# Side-chain changes in a helical minibinder against a GNAT acetyltransferase

The target is a GNAT family acetyltransferase from Rhizobiaceae, one of a large family of enzymes that move an acetyl group from acetyl-CoA to an acceptor. The binder is a minibinder of 91 residues.

Target sequence: MPVRIVAGQDVAIAGWAGEQLGVQFQEPYTAFGFVDASGSLCGACVLNDYYPGGNVEITYVGPQSITRRIASFMARFCFEELQATRVTAKTKRSNVTVRRLLPKGGFAFEYTQKRYFGPRSGDDALVFVLFRENAGKWLRRPSN

Starting binder sequence: MKPSPEAQAKKQKLYRKLERLANQLGQLEQEGKGKDSPEYQAAEKEFKKEEKKLRRFLREGMGMTDEEIEEYFRRFDLLIIRKFKFLEEAQ

Folding the sequences together gives this model.
Amino acid sequence: MPVRIVAGQDVAIAGWAGEQLGVQFQEPYTAFGFVDASGSLCGACVLNDYYPGGNVEITYVGPQSITRRIASFMARFCFEELQATRVTAKTKRSNVTVRRLLPKGGFAFEYTQKRYFGPRSGDDALVFVLFRENAGKWLRRPSN
Amino acid sequence: MKPSPEAQAKKQKLYRKLERLANQLGQLEQEGKGKDSPEYQAAEKEFKKEEKKLRRFLREGMGMTDEEIEEYFRRFDLLIIRKFKFLEEAQ
């Protein structure tokens, strides 16, 4: 059974996600939680650094790669509801898995924030961007 | 110029209270307790009261202009409030 997307407990959800990542999200932010069939929180998306008509930053936390359903949901929220024109994702240099996955989602590398997450080069933040004009595959409605 | 730690902490406290009330209103609507229900009306009254407090603090305690304050609440509406209808429509 697919996870259920929930909203309304933003501080709890972002706190959970931050604990998984070793960070604290600073307000303002919003969040969606992903709950399994038992009702347990098993993933989250946190959105921050938001400027209407411009940027929003997305952080996904989950035991599995983000599904097409969740990616499409978040793309529609970011680009259509929030009116963003770019979505920013950051990952540690050491996180080879996410560094490989982001380009497959249409993200392009933009720049490095040295030592953003910690003191070593593996703690550099690699900053990726998805522009609205490159998000078409996520904005199409799923075939069903 | 960054605001003092005390001013930032007060802004965060007022923001969290308003966010909680916005989420309460969204959850009440999802339970079918809309604008005609006493629970919604009570929460909406408190929301408006707390929004007024935050607006005053942004102006007087943080030195924000009217334009900056309206943009702040436009972002709040988009980021916090509208997600409930979006989520309902997506399901």
């Amino acid at each position: 059974m697919p996870v259920r997307i929930v909203a309304g407990q933003d501080v709890a959800i972002a706190g959970w996600a931050g604990e998984q990542l070793g960070v604290q999200f600073q307000e303002p932010y919003t969040a969606f939680g992903f709950v399994d069939a038992s009702g347990s929180l098993c993933g989250a998306c946190v959105l921050n650094d938001y400027y209407p008509g411009g940027n929003v930053e997305i952080t996904y936390v989950g035991p599995q790669s983000i599904t097409r359903r969740i990616a499409s949901f978040m793309a529609r929220f970011c680009f259509e509801e929030l009116q963003a024109t770019r979505v920013t994702a950051k990952t540690k240099r050491s996180n080879v898995t996410v560094r490989r996955l982001l380009p497959k989602g249409g993200f392009a590398f933009e720049y490095t924030q040295k030592r953003y997450f910690g003191p070593r080069s593996g703690d550099d933040a690699l900053v990726f961007v998805l522009f609205r004009e490159n998000a078409g595959k996520w904005l199409r409605r799923p075939s069903n | 110029m960054k605001p003092s730690p005390e001013a930032q902490a007060k802004k965060q406290k007022l923001y969290r209270k308003l966010e909680r009330l916005a989420n309460q209103l969204g959850q009440l609507e999802q339970e079918g307790k809309g604008k005609d229900s006493p629970e919604y009306q009570a929460a909406e009254k408190e929301f408006k009261k707390e929004e007024k407090k935050l607006r005053r603090f942004l102006r007087e305690g943080m030195g924000m202009t009217d334009e900056e304050i309206e943009e702040y609440f436009r972002r709040f509406d988009l980021l916090i409030i509208r997600k409930f209808k979006f989520l309902e429509e997506a399901q």

Every structure and every binding outcome described here is a computed prediction; nothing has been measured.

The target site joins several kinds of surface. Ile5, Thr30, Ala31, Phe32 and Leu47 lie in strands, Phe73, Arg76, Phe77, Glu81 and Leu82 in helices, and Glu27, Pro28, Tyr29, Tyr50, Tyr51 and Pro52 in loops. It is largely greasy and aromatic, with acidic points at Asp10, Glu27 and Glu81. The binder meets it with its first and third helices. In the starting design, the binder's Leu79, Phe86 and Leu87 cover much of the greasy surface, Lys83 pairs with the target's Asp10, and Arg16 pairs with its Glu27. This design is the first baseline, and each round is compared with the baseline of the moment.

## 1. Tyrosine 15, lysine 83, phenylalanine 86 and leucine 87

Four changes are made together: tyrosine 15 to phenylalanine, lysine 83 to glutamate, phenylalanine 86 to leucine, and leucine 87 to tyrosine. In the baseline, Tyr15 on helix 1 rests against the target's Glu27 and Pro28. On helix 3, Lys83 forms a salt bridge with Asp10 and a hydrogen bond to Thr30, Phe86 lies against Phe73, Arg76, Phe77 and Glu81, and Leu87 meets Ile5, Val6 and Phe73.

Relative to the baseline, this set is predicted to disfavor complex formation strongly, so the starting design stays. The model finds no reliable placement for the variant, so no new contacts can be read. Glutamate 83 would put a negative charge where the target already has Asp10, which may contribute, but the four changes cannot be separated.

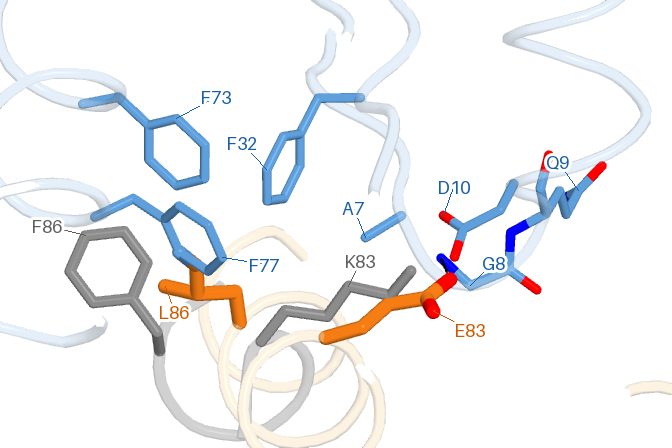
Close-up of lysine 83 to glutamate and phenylalanine 86 to leucine, with the old side chains in gray, the new ones in orange, and the target's Ala7, Gly8, Gln9, Asp10, Phe32, Phe73 and Phe77 in blue. Each close-up shows one of several predicted models, with close polar atoms joined by dashes; the text counts only contacts that most of the models share.

## 2. Asparagine 23

The single change is asparagine 23 to arginine, on helix 1. Asn23 sits against the target's Gly8, and its side chain hydrogen-bonds to that residue's backbone.

The computed binding call is much weakened relative to the baseline, which is kept. Yet Arg23 retains both contacts with Gly8, and elsewhere the binder's Lys83 gains a hydrogen bond to the backbone of the target's Ala31. The contacts do not explain the loss; the larger side chain may simply fit this spot poorly.

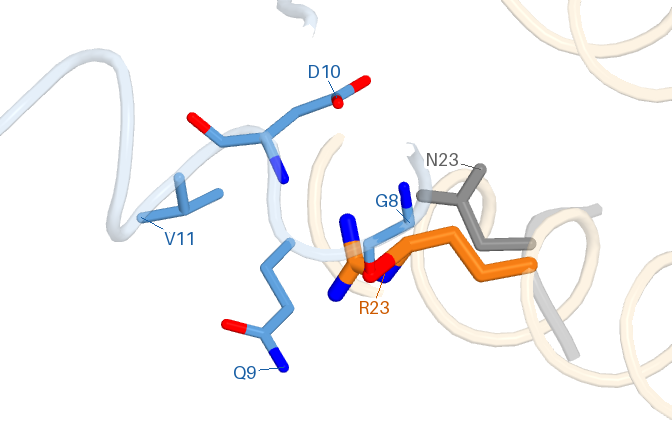
Close-up of asparagine 23 to arginine, with the target's Gly8, Gln9, Asp10 and Val11.

## 3. Isoleucine 80 and phenylalanine 86

Two helix 3 changes come together: isoleucine 80 to leucine and phenylalanine 86 to histidine. Ile80 touches the target's Thr30, while Phe86 lies among Phe73, Arg76, Phe77 and Glu81.

The predicted outcome is a large loss of affinity, and the starting design remains the baseline. Leu80 still touches Thr30. His86 keeps the neighbors of Phe86 and adds hydrogen bonds to the backbone of Phe73 and Phe77, but the binder's Arg16 loses its salt bridge with Glu27. A more polar ring among the target's phenylalanines may cost more than its hydrogen bonds return, though the pair of changes leaves this uncertain.

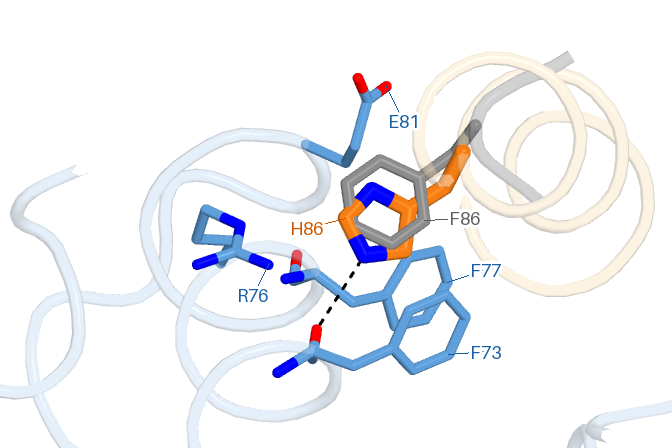
Close-up of phenylalanine 86 to histidine, with the target's Phe73, Arg76, Phe77 and Glu81.

## 4. Arginine 16

Arginine 16 to glutamate is tested alone. Arg16, on helix 1, packs against the target's Glu27 and forms a salt bridge with it.

For this variant, we'd expect binding to be weaker than the baseline's, so the change is not carried forward. Glu16 leaves Glu27 and rests on the target's Val11 instead. The likely reason is charge: an attractive pairing is gone, and a negative side chain now faces an acidic part of the surface.

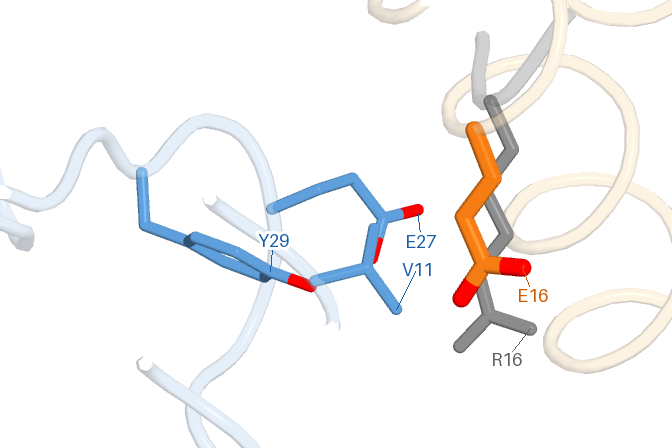
Close-up of arginine 16 to glutamate, with the target's Val11, Glu27 and Tyr29.

## 5. Glutamine 27, arginine 74, aspartate 77 and leucine 78

This round combines glutamine 27 to methionine, arginine 74 to phenylalanine, aspartate 77 to tyrosine, and leucine 78 to phenylalanine. Gln27 makes only marginal contact near the target's Gly8, Arg74 hydrogen-bonds to Gln83, Asp77 has no lasting contact, and Leu78 packs on Tyr50 and Pro52.

Where these changes are made, the binder's predicted affinity slips, and the baseline is unchanged. Met27 now packs on Gly8 and Phe74 on Pro52, while Tyr77 still finds no stable partner. Phe78 keeps Tyr50 but exchanges Pro52 for Leu82. Added greasy surface does not pay off overall in the prediction, perhaps partly because the polar contact of Arg74 is lost; no single change can be blamed.

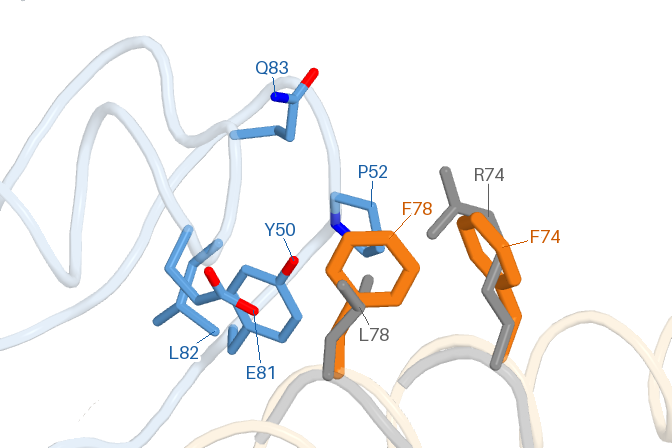
Close-up of leucine 78 to phenylalanine and arginine 74 to phenylalanine, with the target's Tyr50, Pro52, Glu81, Leu82 and Gln83.

## 6. Leucine 78, leucine 79, lysine 83 and phenylalanine 84

The changes are leucine 78 to valine, leucine 79 to phenylalanine, lysine 83 to arginine, and phenylalanine 84 to tyrosine. Leu78 and Lys83 make the contacts already described. Leu79 packs among the target's Pro28, Tyr29, Thr30, Tyr50 and Leu82, with a hydrogen bond from its own backbone to Thr30, and Phe84 covers Ala7 and Gly8.

Relative to the baseline, the set seems in the model to disfavor complex formation by a wide margin, and the starting design stays. Phe79 reaches further, to Leu47, Asn48 and Val56, and keeps the backbone hydrogen bond. Arg83 keeps its salt bridge with Asp10 but loses Phe32, Tyr84 has only a marginal hold, and Arg16 loses its bridge with Glu27. The bulkier side chains may crowd the interface, but the changes came as a group.

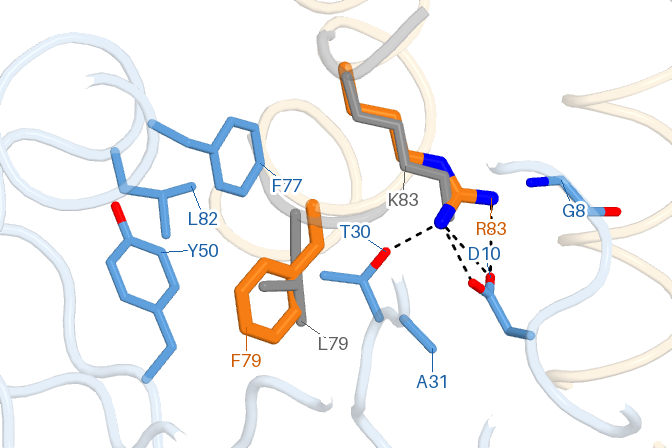
Close-up of leucine 79 to phenylalanine and lysine 83 to arginine, with the target's Gly8, Asp10, Thr30, Ala31, Tyr50, Phe77 and Leu82.

## 7. Glutamate 71, leucine 79, arginine 82 and leucine 87

Here glutamate 71 becomes leucine, leucine 79 phenylalanine, arginine 82 methionine, and leucine 87 proline. Glu71 only grazes the target's Pro52, and Arg82 packs on Glu81. Leu79 and Leu87 hold their greasy positions.

The computed binding call is again much weakened relative to the baseline, which does not move. The binder shifts on the target. Leu71 packs on Tyr51 and Pro52, and Phe79 gains Leu47 but loses the backbone hydrogen bond to Thr30. Met82 has little hold on Glu81, and Pro87 no stable contact at all. Proline tends to disrupt helices, so it is a plausible contributor, though not an isolated one.

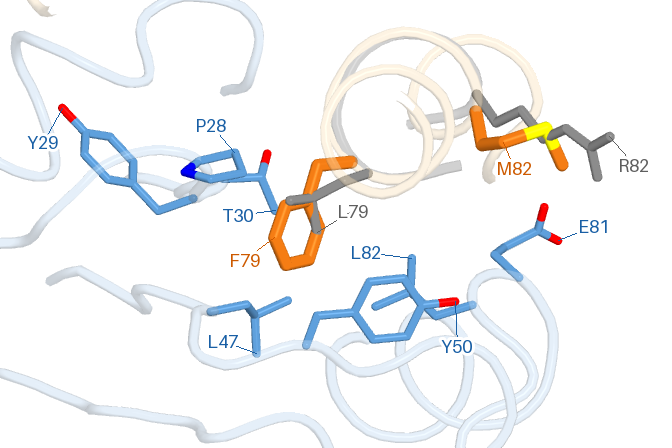
Close-up of leucine 79 to phenylalanine and arginine 82 to methionine, with the target's Pro28, Tyr29, Thr30, Leu47, Tyr50, Glu81 and Leu82.

## 8. Glutamine 27

Glutamine 27 to glutamate is a single change on helix 1. Gln27 lies at the margin of the interface, near the target's Ala7, Gly8 and Gln9.

The predicted outcome is a loss of affinity, so glutamine stays. Glu27 of the binder has the same marginal contacts, and the binder's Arg75 even gains a hydrogen bond to the backbone of the target's Tyr50. The contacts therefore do not account for the loss; an added negative charge near Asp10 is one possible reason.

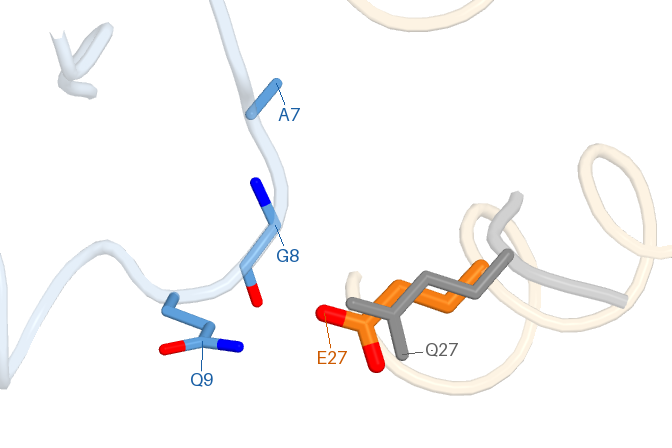
Close-up of glutamine 27 to glutamate, with the target's Ala7, Gly8 and Gln9.

## 9. Glutamine 12

Glutamine 12 to arginine is also made alone. Gln12, on helix 1, only brushes the target's Glu27.

For this variant, we'd expect binding to be stronger than the baseline's, and the design with Arg12 becomes the new baseline. Arg12 packs against Glu27, and the binder's Arg75 gains a hydrogen bond to the backbone of Tyr50. A positive side chain beside an acidic residue is the likely benefit.

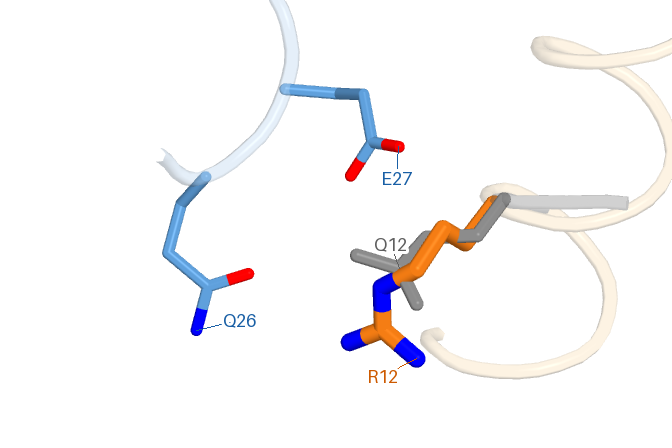
Close-up of glutamine 12 to arginine, with the target's Gln26 and Glu27.

## 10. Phenylalanine 76

Phenylalanine 76 to histidine is made on the Arg12 baseline. Phe76, on helix 3, has no lasting contact with the target.

Where this change is made, the binder's predicted affinity slips badly, and Phe76 is kept. The model finds no dependable placement, so there are no new contacts to compare. The old contacts do not explain so large an effect; the greasy ring may matter to the binder's own packing, which a more polar ring could disturb.

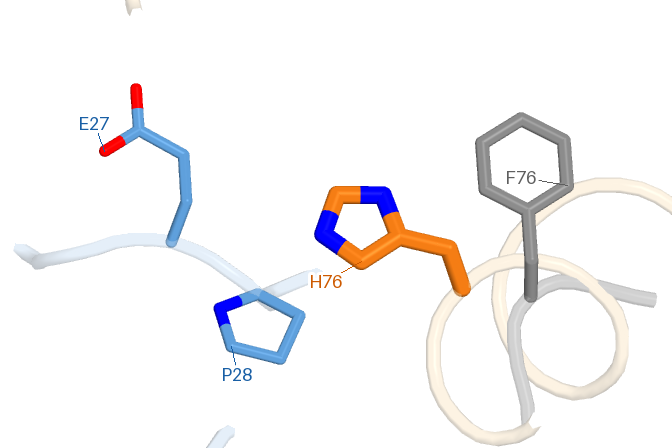
Close-up of phenylalanine 76 to histidine, with the target's Glu27 and Pro28.

## 11. Arginine 16, with arginine 12 present

Arginine 16 to glutamate returns, now on the baseline that carries Arg12. Arg16 still packs on the target's Glu27 and bridges to it.

Relative to this baseline, the change seems in the model to disfavor complex formation, and Arg16 remains. Glu16 again moves to Val11. The binder's Lys11 takes up a salt bridge with Glu27, but Asn23 loses a hydrogen bond to Asp10. Even with Glu27 paired elsewhere, a negative charge at position 16 appears unwelcome on this acidic side of the site.

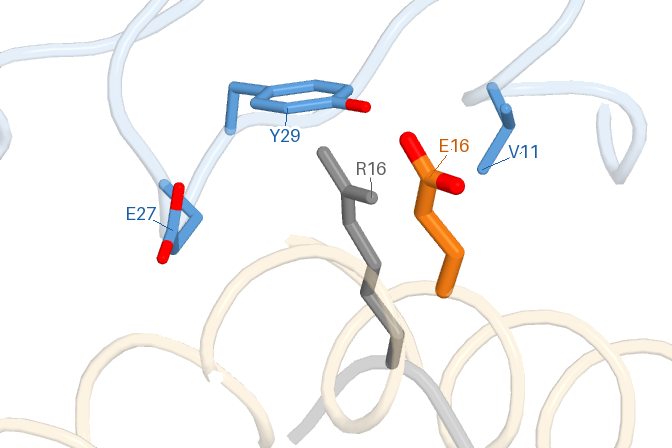
Close-up of arginine 16 to glutamate on the later baseline, with the target's Val11, Glu27 and Tyr29.

## 12. Glutamate 19 and tyrosine 72

Two changes are paired: glutamate 19 to asparagine on helix 1 and tyrosine 72 to phenylalanine on helix 3. Glu19 sits close to the target's Asp10, negative beside negative. Tyr72 has no stable contact.

The computed binding call is improved relative to the baseline, and both changes are carried forward. Asn19 hydrogen-bonds to Asp10 and to the backbone of Tyr29, and Phe72 packs on Glu27 and Pro28. Lys11 now bridges to Glu27 in place of Arg16. Relief of the charge clash probably helps, but the share due to Phe72 is unknown.

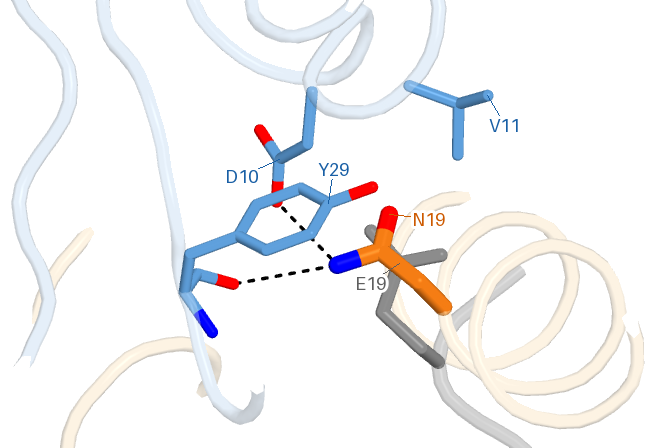
Close-up of glutamate 19 to asparagine, with the target's Asp10, Val11 and Tyr29.

## 13. Arginine 20, asparagine 23, phenylalanine 72 and leucine 79

The set is arginine 20 to histidine, asparagine 23 to lysine, phenylalanine 72 to methionine, and leucine 79 to valine. Arg20 packs on the target's Val11, and Asn23 touches Gly8 and hydrogen-bonds to Asp10. Phe72 lies on Glu27 and Pro28, and Leu79 fills its place between Pro28, Tyr29, Thr30, Tyr50 and Leu82.

The predicted outcome is a large loss of affinity, and the baseline stands. No trustworthy placement emerges, so the new contacts are unknown. Valine and methionine may fill the greasy surface less well, but nothing here separates the four.

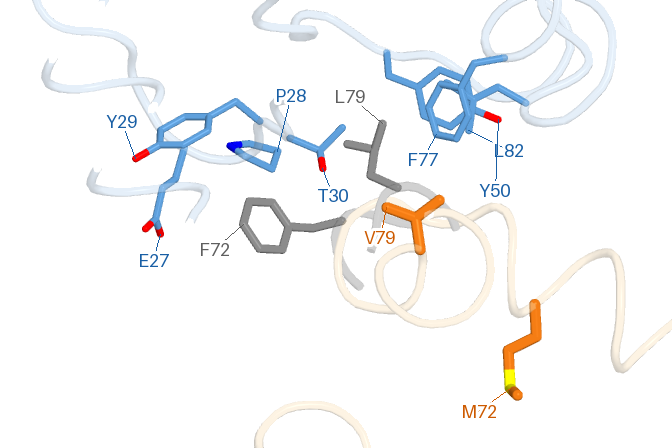
Close-up of leucine 79 to valine and phenylalanine 72 to methionine, with the target's Glu27, Pro28, Tyr29, Thr30, Tyr50, Phe77 and Leu82.

## 14. Tyrosine 15, arginine 82, glutamate 89 and alanine 90

The changes are tyrosine 15 to phenylalanine, arginine 82 to lysine, glutamate 89 to lysine, and alanine 90 to leucine. Tyr15 packs on the target's Glu27, Pro28 and Tyr29 and hydrogen-bonds to the backbone of Tyr29. Arg82 bridges to Glu81, Glu89 sits near that same acid with like charge, and Ala90 touches Phe73.

For this variant, we'd expect binding to be stronger than the baseline's, and all four changes enter the new baseline. Phe15 keeps its packing without the hydrogen bond. Lys82 still packs on Glu81 but no longer bridges to it; Lys89 does so instead. Leu90 stays on Phe73. Turning repulsion into attraction at position 89 is a likely contributor, though the predicted gain belongs to the set.

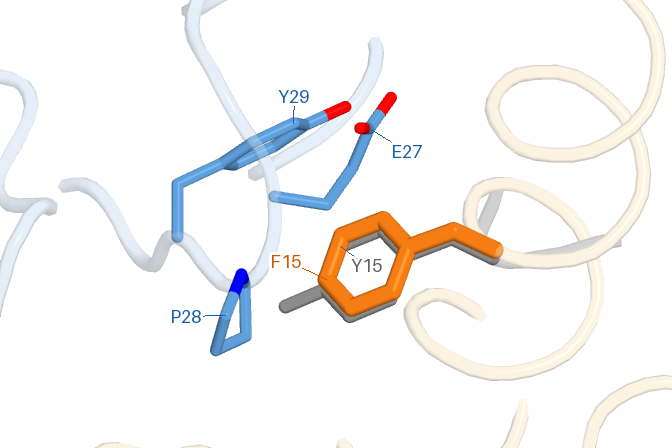
Close-up of tyrosine 15 to phenylalanine, with the target's Glu27, Pro28 and Tyr29.

## 15. Phenylalanine 72 and arginine 75

Phenylalanine 72 to leucine and arginine 75 to lysine are made together on helix 3. Phe72 packs on the target's Glu27 and Pro28. Arg75 packs on Pro28 and Tyr51 and hydrogen-bonds to the backbone of Tyr50.

Where both changes are made, the binder's predicted affinity slips badly, and the baseline is retained. Leu72 keeps only Pro28. Lys75 packs on Tyr50, Tyr51 and Pro52 but loses the hydrogen bond, and Lys11 loses its bridge to Glu27. The smaller, non-aromatic side chain and the lost polar contact may both matter; the pair does not say which matters more.

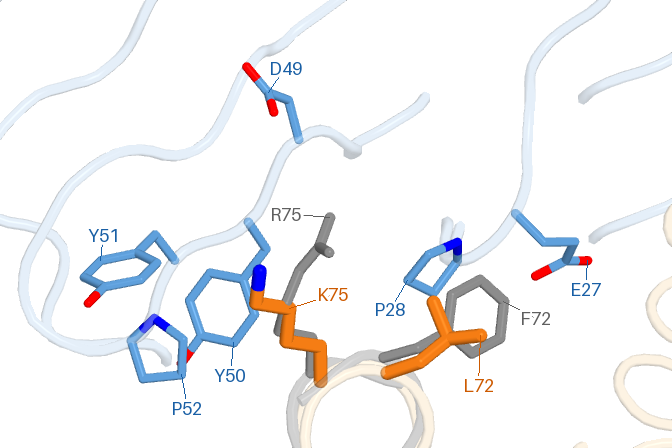
Close-up of arginine 75 to lysine and phenylalanine 72 to leucine, with the target's Glu27, Pro28, Asp49, Tyr50, Tyr51 and Pro52.

## 16. Leucine 78

Leucine 78 to glutamine is tested alone. Leu78, on helix 3, packs on the target's Tyr50 and Pro52.

Relative to the baseline, the change seems in the model to leave complex formation about unaffected, and Leu78 is kept. Gln78 holds Pro52 and gives up Tyr50. A side chain of similar length but greater polarity is apparently tolerated here, which suggests that the contact with Tyr50 contributes little to the predicted binding.

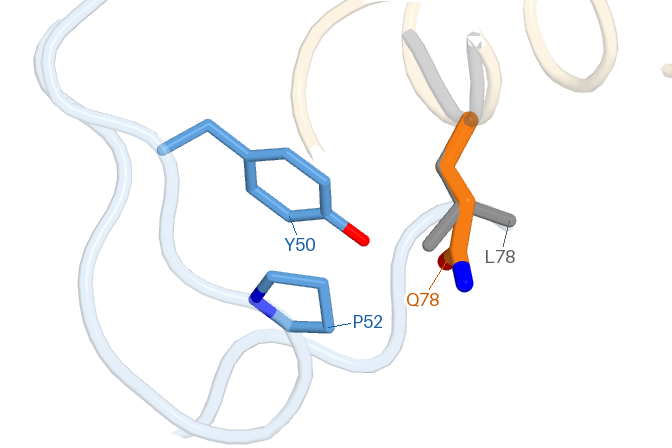
Close-up of leucine 78 to glutamine, with the target's Tyr50 and Pro52.

## 17. Phenylalanine 76 and leucine 90

Phenylalanine 76 to tyrosine is combined with leucine 90 to phenylalanine. In the current baseline, Phe76 packs on the target's Pro28 and Leu90 on Phe73.

The computed binding call is much weakened relative to the baseline, and neither change is kept. The binder settles in a different pose, where Tyr76 has no lasting contact and Phe90 lies against Pro28, Tyr50 and Pro52 rather than its former partner. The added hydroxyl and the larger ring may each upset the original fit, but they cannot be told apart.

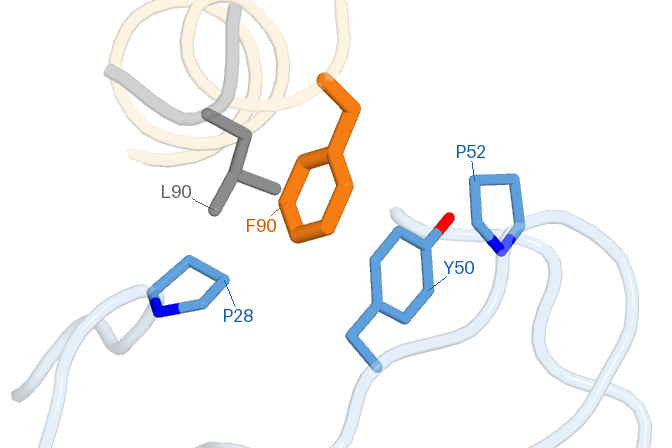
Close-up of leucine 90 to phenylalanine, with the old binder laid onto the new pose and the target's Pro28, Tyr50 and Pro52 drawn.

## The resulting design

The best design overall is the baseline set in round 14. It carries Arg12, Asn19, Phe72, Phe15, Lys82, Lys89 and Leu90, and its predicted binding is far better than the starting design's.

Final binder sequence: MKPSPEAQAKKRKLFRKLNRLANQLGQLEQEGKGKDSPEYQAAEKEFKKEEKKLRRFLREGMGMTDEEIEEFFRRFDLLIIKKFKFLEKLQ

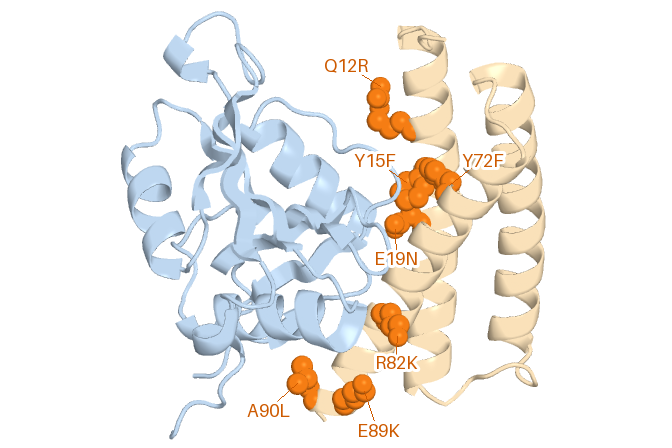
The whole final complex, with the target in pale blue, the binder in pale orange, and the side chains that differ from the start as orange spheres.

## What this target wants from a binder

The predictions favor a binder whose charge complements the target's acidic points. Near Glu27, arginine at position 12 is predicted to help when added alone, and glutamate at 16 to hurt on both baselines where it is tried. Lysine at 89, opposite Glu81, and asparagine at 19, beside Asp10, belong to sets with improved predictions, though neither is isolated. Lys83, which pairs with Asp10, is best left alone: sets containing glutamate or arginine there both fare much worse in the model. Positive charge is no universal remedy, since arginine at 23 is strongly disfavored in the predictions, where the compact, polar asparagine serves well.

The greasy surface calls for side chains of the right size and shape. Leu79, Phe86 and Leu87 line its center, and every set that alters them is predicted to do much worse, though always with other changes present. Phenylalanine at 72 and leucine at 90 appear in sets with improved predictions, while the replacements later tried for them appear only in sets predicted to be much weaker. Phe76 deserves particular care, because histidine there is predicted to be costly even alone. Position 78 looks more forgiving, at least toward glutamine.

What the predictions advise against, then, is negative charge near Asp10 and Glu27, polar replacements among the target's phenylalanines, and proline within helix 3. Nor do they support assuming that a bigger side chain with wider contact improves predicted binding. The first point rests partly on single changes; the others rest mainly on grouped ones and call for isolated tests.